Student: The target is an acylphosphatase from Lactobacillales: MRAVTLKATGRVQGVGFRWATKVAADKCGVNGIVRNLMDGSVFIEAEGEDQRVQVFIDVVRQSPTDFGKVKHLEVHEVEPQNYHDFRITN

The starting binder is an antibody Fv: VH: EVQLLESGPELVRLGASVKVSCKASGYTSTKPFMYWVKQSHGKSLEWIGYIFPGRGETSYNQKFKGKATLTVDKSSSTAFMHLNSLTSEDSAVYYCARLEFNEEDDTIFDYWGQGTSVTVSS VL: DIVMTQAAPSVPVTPGESVSISCRSSKSALIFGLFNKLYWFLQRPGQSPQLLIYRGSNRFSGVPDRFSGSGSGTAFTLRISKVEAEDVGVYYCMQVDNDKFTFGGGTKLDVK

In silico complex, binder last:
């Protein structure tokens, strides 16, 4: 079990990024949340099997959207929250 | 409903400039994701560039860097494309288009202007 | 630069028949095995282009279910079943890659 938070900065709001992140999470088999922050960035919590979490991070880093672009991605290891699905919040 | 209305046809001389406008109506957002497409007579569609909502970030097809400049006037919900140093190869129909994304599902919306004919004469 | 190839510049069809339009890309449209950044547009005579299919296989709102997209990676197909006279026009594929939109050369559907 691995859990991370991600903060994506760049062209990430208003371009379908949160939805595309959910699609990526579901296909990678990771649980968590994605939401917009007031500063124009996107915040993600992701947890699951170590290899699946790493694949998900790689997808997010390279921008899982048609038109979005992640210019910078902060990754922090955290304790699992025991999510049962991946949700768009906010 | 969203409608995109482009400025009328332009007949311009070689070497001059032209500014095509694209006014959006039927929505409250001032942050459109707008893109522009060129179609020469009898030819395929060519992407020119887009302008991203928020800070007005742009991305251009390399072919049109230095030729086209995209801007937005947020107060009038109008996007503009400026073409400089016109040649006969710039004669075409120019479309503005808008993409909107529903961030909670896979729904998108795609809207197109009626096209602006630009004719460059000697 | 990406090259999008629609090998057939024109395809004749009789109303009621089905037709397939092919599109190939010099670079894979598939992002991390998740979804394809591939779009299909129709331009009817005298009209602006309109979106038909996005992300390879998703029908745009209001597009009849006789239109379907398939394929992945570098090869894509638009299928039109039970072609109607109103389906006449030029069909374009388009890929989004690295901030660039690249259209194919178009395939004219010639409805007889």
């Amino acid at each position: 079990m691995r859990a991370v938070t991600l903060k994506a900065t760049g062209r990430v709001q208003g371009v379908g990024f949160r939805w595309a992140t959910k699609v990526a999470a579901d296909k990678c088999g990771v649980n968590g949340i994605v939401r917009n922050l007031m500063d124009g960035s996107v915040f993600i919590e992701a947890e699951g099997e170590d290899q699946r979490v790493q694949v998900f991070i790689d997808v997010v880093r390279q921008s899982p959207t048609d038109f979005g672009k992640v210019k910078h991605l902060e990754v922090h290891e955290v304790e699992p929250q025991n999510y049962h699905d991946f949700r768009i919040t906010n | 409903e969203v409608q995109l209305l482009e400025s009328g046809p332009e007949l311009v001389r070689l070497g001059a400039s032209v500014k095509v406008s694209c006014k959006a109506s039927g929505y409250t957002s001032t942050k459109p994701f707008m893109y522009w497409v060129k179609q020469s007579h009898g030819k395929s569609l060519e992407w020119i560039g887009y302008i991203f909502p928020g800070r007005g970030e742009t991305s251009y097809n390399q072919k049109f860097k230095g030729k086209a400049t995209l801007t937005v006037d947020k107060s009038s919900s109008t996007a503009f494309m400026h073409l400089n140093s016109l040649t006969s190869e710039d004669s075409a129909v120019y479309y503005c288009a808008r993409l909107e994304f529903n961030e909670e599902d896979d729904t998108i919306f795609d809207y197109w202007g009626q096209g602006t004919s630009v004719t460059v004469s000697s | 630069d990406i090259v999008m190839t629609q090998a057939a510049p024109s395809v004749p069809v009789t109303p009621g028949e089905s037709v397939s339009i092919s599109c190939r890309s010099s670079k894979s449209a598939l992002i991390f095995g998740l979804f394809n950044k591939l779009y299909w547009f129709l331009q009817r005579p005298g009209q602006s282009p309109q979106l038909l299919i996005y992300r390879g296989s998703n029908r745009f709102s209001g597009v009849p279910d006789r239109f379907s997209g398939s394929g992945s990676g570098t090869a894509f197909t638009l299928r039109i079943s039970k072609v109607e006279a109103e389906d006449v026009g030029v069909y374009y594929c388009m890929q989004v890659d690295n901030d660039k939109f690249t259209f194919g050369g178009g395939t004219k559907l010639d409805v007889k």

How does it sit?

Tutor: All structures and outcomes here are computed predictions about the interface, with nothing measured. Numbering runs sequentially along each chain. Binder residues are marked heavy or light, and the rest are the target's.

Both chains surround Phe67. Heavy Glu57 and light Asp99 form salt bridges with Arg11, while heavy Glu103 hydrogen-bonds to the backbone around Gly14 to Arg18. Light Tyr39 and light Arg55 engage Asp66, and light CDR1 lies along Pro64 and neighbouring helices. This design is our first reference.

Student: Do heavy Phe101→Ala and heavy Asp105→His damage the interface?

Tutor: No, predicted binding holds. The alanine loses Val15 but still meets Phe67, and heavy 105 only grazes Trp19 either way. The ring seems dispensable here, and the reference stays.

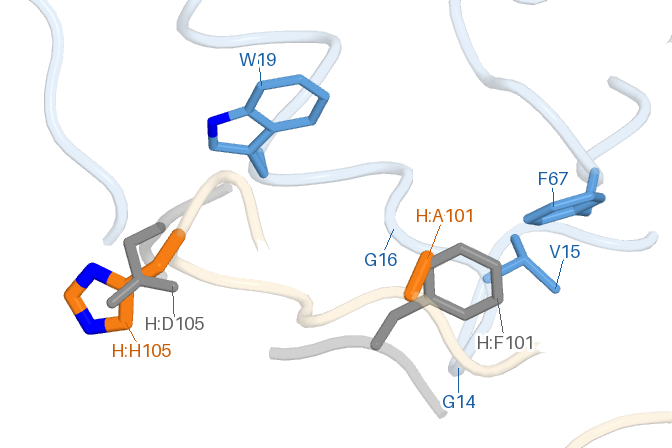
Heavy Phe101→Ala and Asp105→His near Val15, Trp19 and Phe67, with old side chains gray, new ones orange and target residues blue. In every panel, a dashed line is a polar contact in that particular model; some don't hold up in repeat predictions, and the text doesn't count them.

Student: Does heavy Glu57→Gln with light Leu34→Tyr gain or lose affinity?

Tutor: It loses predicted affinity. Neutral glutamine gives up the salt bridges to Arg11 and Lys71, while the tyrosine trades Ala24 for Val59. The lost charge pairing is a plausible cause, though either replacement could contribute.

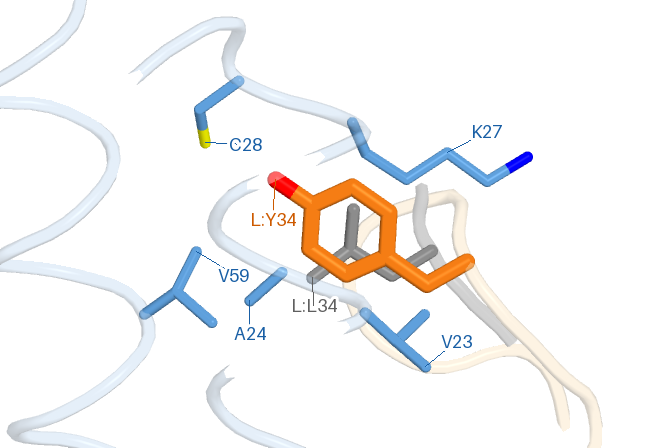
Light Leu34→Tyr near Ala24, Lys27 and Val59.

Student: Does light Val96→Lys favour binding or disfavour it?

Tutor: The prediction strongly disfavours it. Valine rests against Phe67, whereas lysine yields no reliable binding arrangement. Burying a charge beside that ring is probably costly.

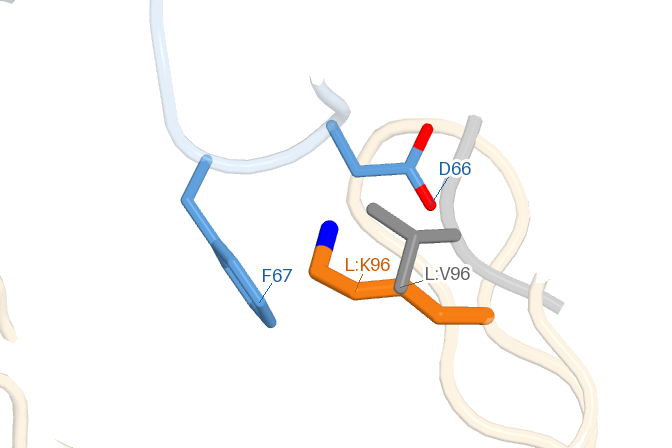
Light Val96→Lys near Asp66 and Phe67.

Student: Is the interface harmed by light Leu34→Lys with light Arg55→Asp?

Tutor: Yes, binding likely suffers badly, and the complex cannot be modelled with confidence. The leucine touches Ala24 and Lys27, and the arginine pairs with Asp66. Each replacement could bring like charges together.

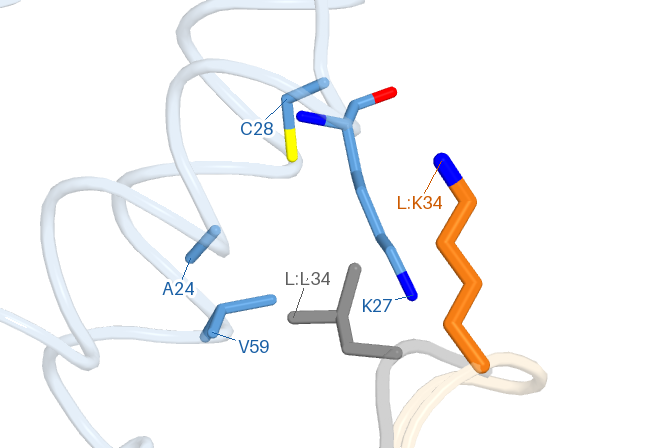
Light Leu34→Lys near Ala24 and Lys27, with the variant laid onto the earlier design's pose.

Student: What happens to affinity with heavy Glu104→Phe?

Tutor: It is predicted to rise, so this becomes the reference. The CDR3 glutamate only skims Trp19 and Ile88, while phenylalanine settles against Ile88. That hydrophobic contact seems to outweigh heavy Glu103 losing its hydrogen bonds to Gly14 and Val15.

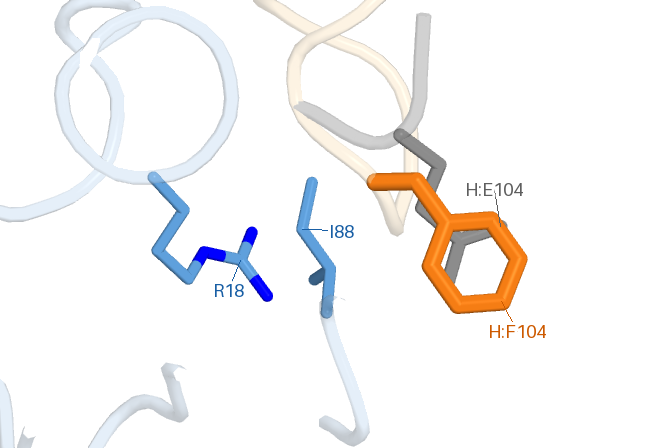
Heavy Glu104→Phe near Arg18 and Ile88.

Student: Is heavy Lys31→Thr with light Val96→Phe favourable or unfavourable?

Tutor: Favourable in the prediction, and both enter the reference. Heavy 31 lets go of Gln13, while light 96 in CDR3 keeps its contact with Phe67. A ring may fill that space better than valine, but this pair cannot settle the credit.

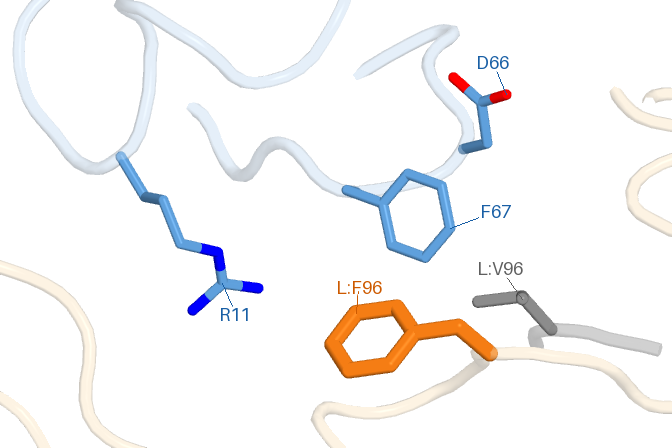
Light Val96→Phe near Arg11, Asp66 and Phe67.

Student: Do heavy Phe33→Leu, light Leu34→Pro and light Phe96→Tyr hurt?

Tutor: Yes, binding likely suffers. Heavy 33 loses Val15, and the proline withdraws from Val23 and Ala24, scarcely reaching Lys27. The tyrosine keeps Phe67 and adds Asp66, so reduced hydrophobic contact elsewhere may be responsible.

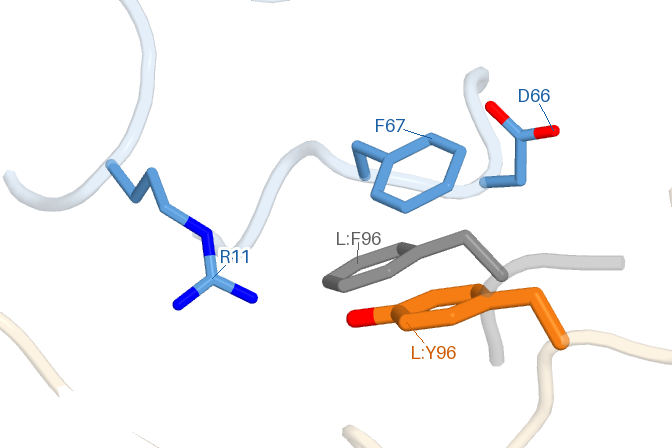
Light Phe96→Tyr near Arg11, Asp66 and Phe67.

Student: Do heavy Phe52→Glu, heavy Asn102→Gln and light Phe96→Ile raise or lower affinity?

Tutor: They lower the computed affinity. Heavy 52 in CDR2 loses Arg11 and Val15, the isoleucine only brushes Phe67, and heavy 102 remains marginal. An acid near Arg11 apparently guarantees no salt bridge.

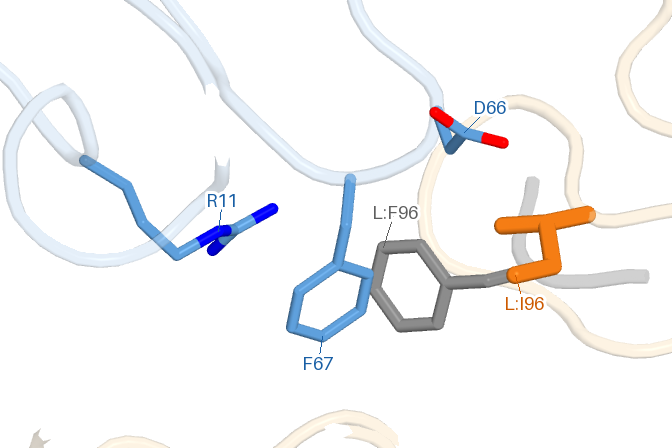
Light Phe96→Ile near Arg11, Asp66 and Phe67.

Student: Do heavy Tyr50→Met, heavy Phe101→Tyr and light Lys37→Phe favour binding?

Tutor: They are expected to disfavour it strongly. Methionine loses the hydrogen bond to Arg11. The new tyrosine hydrogen-bonds to Asp66, and light Phe37 presses against Thr65 and Asp66, where lysine sat loosely. Crowding that acid may be costly, but no replacement is isolated.

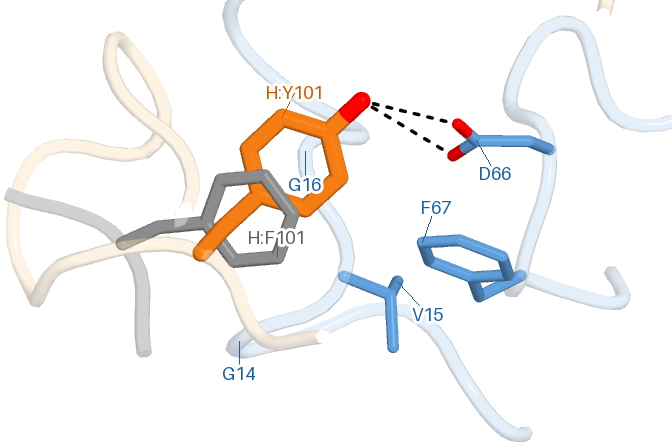
Heavy Phe101→Tyr near Val15, Asp66 and Phe67.

Student: Is there damage from heavy Phe101→Ser, light Ile31→Leu and light Tyr39→Asn?

Tutor: No, binding likely holds, and the reference is unchanged. Heavy 101 leaves Val15, Gly16 and Phe67 but forms a backbone hydrogen bond with Gly14. Light 31 keeps Pro64 and adds Thr65, while light 39 loses its hydrogen bond to Asp66. Gains and losses may cancel.

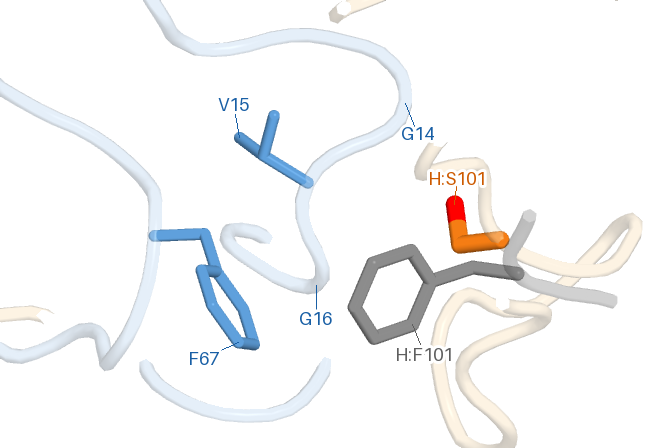
Heavy Phe101→Ser near Gly14, Val15 and Phe67.

Student: Does light Ile31→Pro with light Lys100→Thr gain or lose affinity?

Tutor: It loses a great deal of predicted affinity. Light 31 leaves Pro64, and its neighbours lose contacts along Pro64 to Asp66. Light 100 makes no lasting contact either way, so I suspect proline distorts light CDR1.

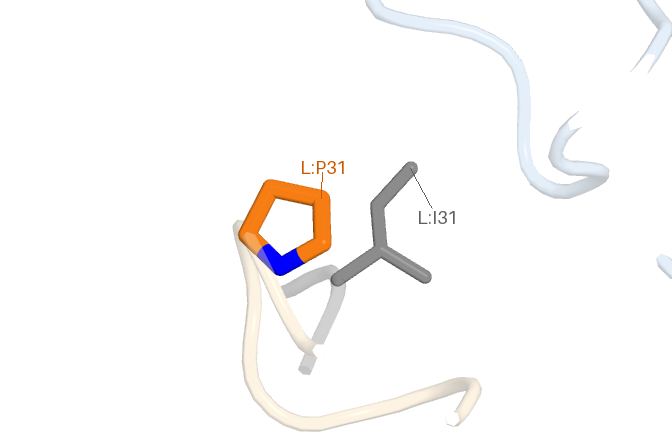
Light Ile31→Pro, with the old binder laid onto the new pose and no target residue close enough to draw.

Student: How does binding respond to heavy Phe33→Tyr, heavy Ile108→His and light Ile31→Met?

Tutor: It is strongly disfavoured in the model. Heavy 33 loses Val15, heavy 108 loses its faint touch on Phe67, and the methionine keeps Pro64 and adds Thr65. Added polarity near Phe67 may hurt, though these contacts hardly explain so large a drop.

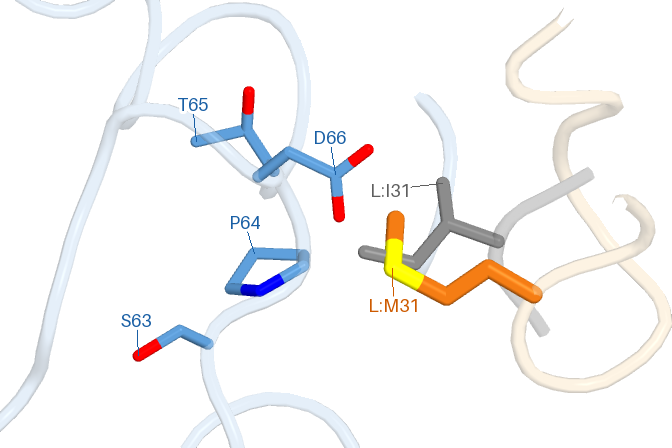
Light Ile31→Met near Pro64, Thr65 and Asp66.

Student: Do heavy Arg55→His, heavy Glu57→Asp and heavy Glu103→Asp damage the interface?

Tutor: No, they likely benefit binding, and all join the reference. In the outgoing reference, heavy Glu103 has just a backbone hydrogen bond with Arg18. Aspartate bonds to the backbone of Gly14, Gly16 and Phe17 and forms a salt bridge with Arg18. The shorter acid may better fit this loop, whose backbone amides can cradle an anion. Heavy Asp57 also pairs with Lys71 as well as Arg11, so the credit may be shared. The histidine only edges toward Gly10 and Arg11.

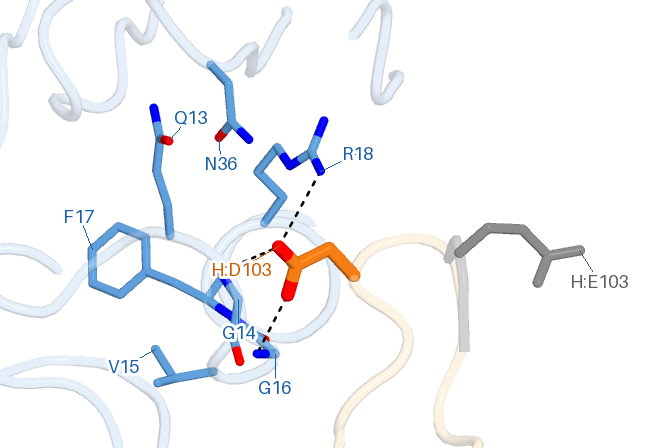
Heavy Glu103→Asp near Gly14, Gly16, Phe17 and Arg18, with the old binder laid onto the new pose.

Student: Where does affinity go with heavy Phe101→Val and light Asp99→Ala?

Tutor: Sharply down, the prediction says. Valine loses Gly14 but keeps Val15 and Phe67, while alanine forfeits the salt bridges to Arg11 and Lys69. Since variants with small residues at heavy 101 hold up, the missing acid is the likelier cause.

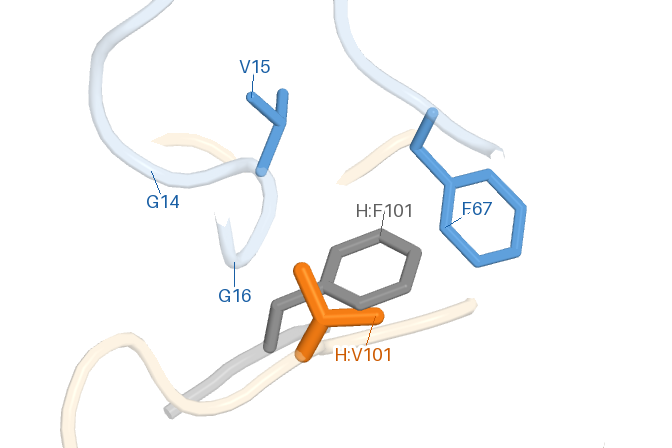
Heavy Phe101→Val near Gly14, Val15 and Phe67.

Student: Does light Phe96→Thr favour binding or disfavour it?

Tutor: It disfavours predicted binding. Threonine still touches Asp66 and Phe67, but several heavy-chain contacts with Arg11 and Gly14 disappear. As a lone replacement, it supports the value of the ring, perhaps for filling the space between the chains.

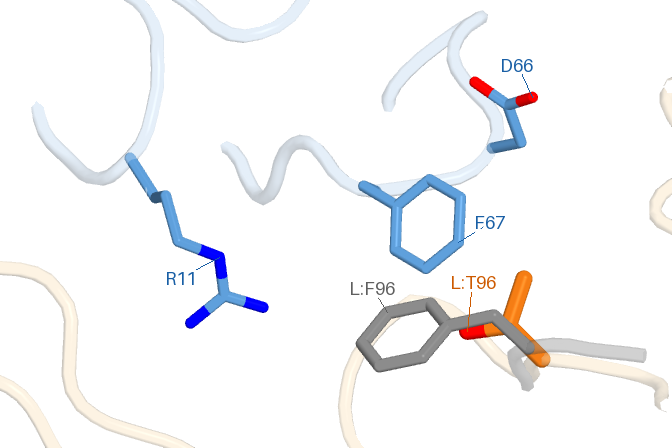
Light Phe96→Thr near Arg11, Asp66 and Phe67.

Student: Do heavy Phe104→Asp, heavy Asp106→Pro and light Phe96→Thr weaken the interface?

Tutor: Yes, binding likely suffers. Heavy 104 loses Arg18 and most of its hold on Ile88, while heavy 106 stays against Trp19 and light 96 against Phe67. The threonine is unfavourable by itself, so the others' share is uncertain.

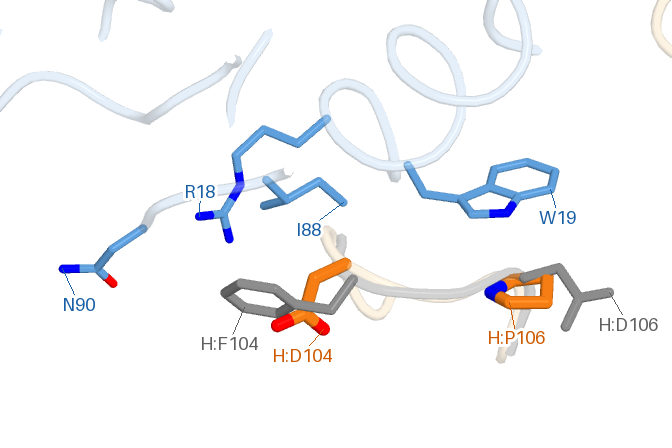
Heavy Phe104→Asp and Asp106→Pro near Arg18, Trp19 and Ile88.

Student: Does heavy Asp105→Ser gain or lose affinity?

Tutor: Neither; predicted affinity is conserved. Both side chains merely graze Trp19, so this charge seems unimportant. The reference stays.

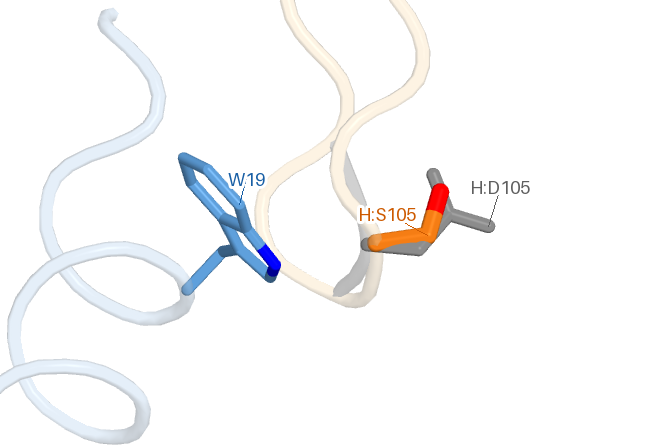
Heavy Asp105→Ser near Trp19.

Student: Which design is best overall?

Tutor: The one with heavy Lys31→Thr, Arg55→His, Glu57→Asp, Glu103→Asp and Glu104→Phe, plus light Val96→Phe. Its modelled interface is confident, and it is predicted to bind far better than the start.

Its sequence is: VH: EVQLLESGPELVRLGASVKVSCKASGYTSTTPFMYWVKQSHGKSLEWIGYIFPGHGDTSYNQKFKGKATLTVDKSSSTAFMHLNSLTSEDSAVYYCARLEFNDFDDTIFDYWGQGTSVTVSS VL: DIVMTQAAPSVPVTPGESVSISCRSSKSALIFGLFNKLYWFLQRPGQSPQLLIYRGSNRFSGVPDRFSGSGSGTAFTLRISKVEAEDVGVYYCMQFDNDKFTFGGGTKLDVK

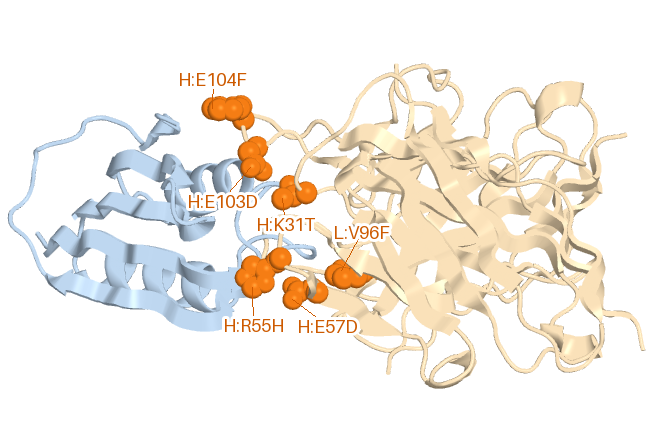
The final complex, with the target pale blue, the binder pale orange and side chains that differ from the start as orange spheres.

Student: What does this target want from a binder?

Tutor: The predictions favour hydrophobic side chains around Phe67 and Val15, especially phenylalanine at light 96, with heavy Phe33 and heavy Phe52 retained. They favour acids at heavy 57 and light 99 facing Arg11, Lys69 and Lys71, and a short acid at heavy 103 for the Gly14 to Arg18 loop. Phenylalanine at heavy 104 suits Ile88, and aliphatic residues at light 31 and light 34 suit Pro64 and Ala24. Heavy 105 appears tolerant, and heavy 101 can be small.

They argue most clearly against lysine or threonine at light 96. With less certainty, because those replacements come in groups, they discourage proline in light CDR1, neutralising the acids facing Arg11, and placing an acid opposite Asp66.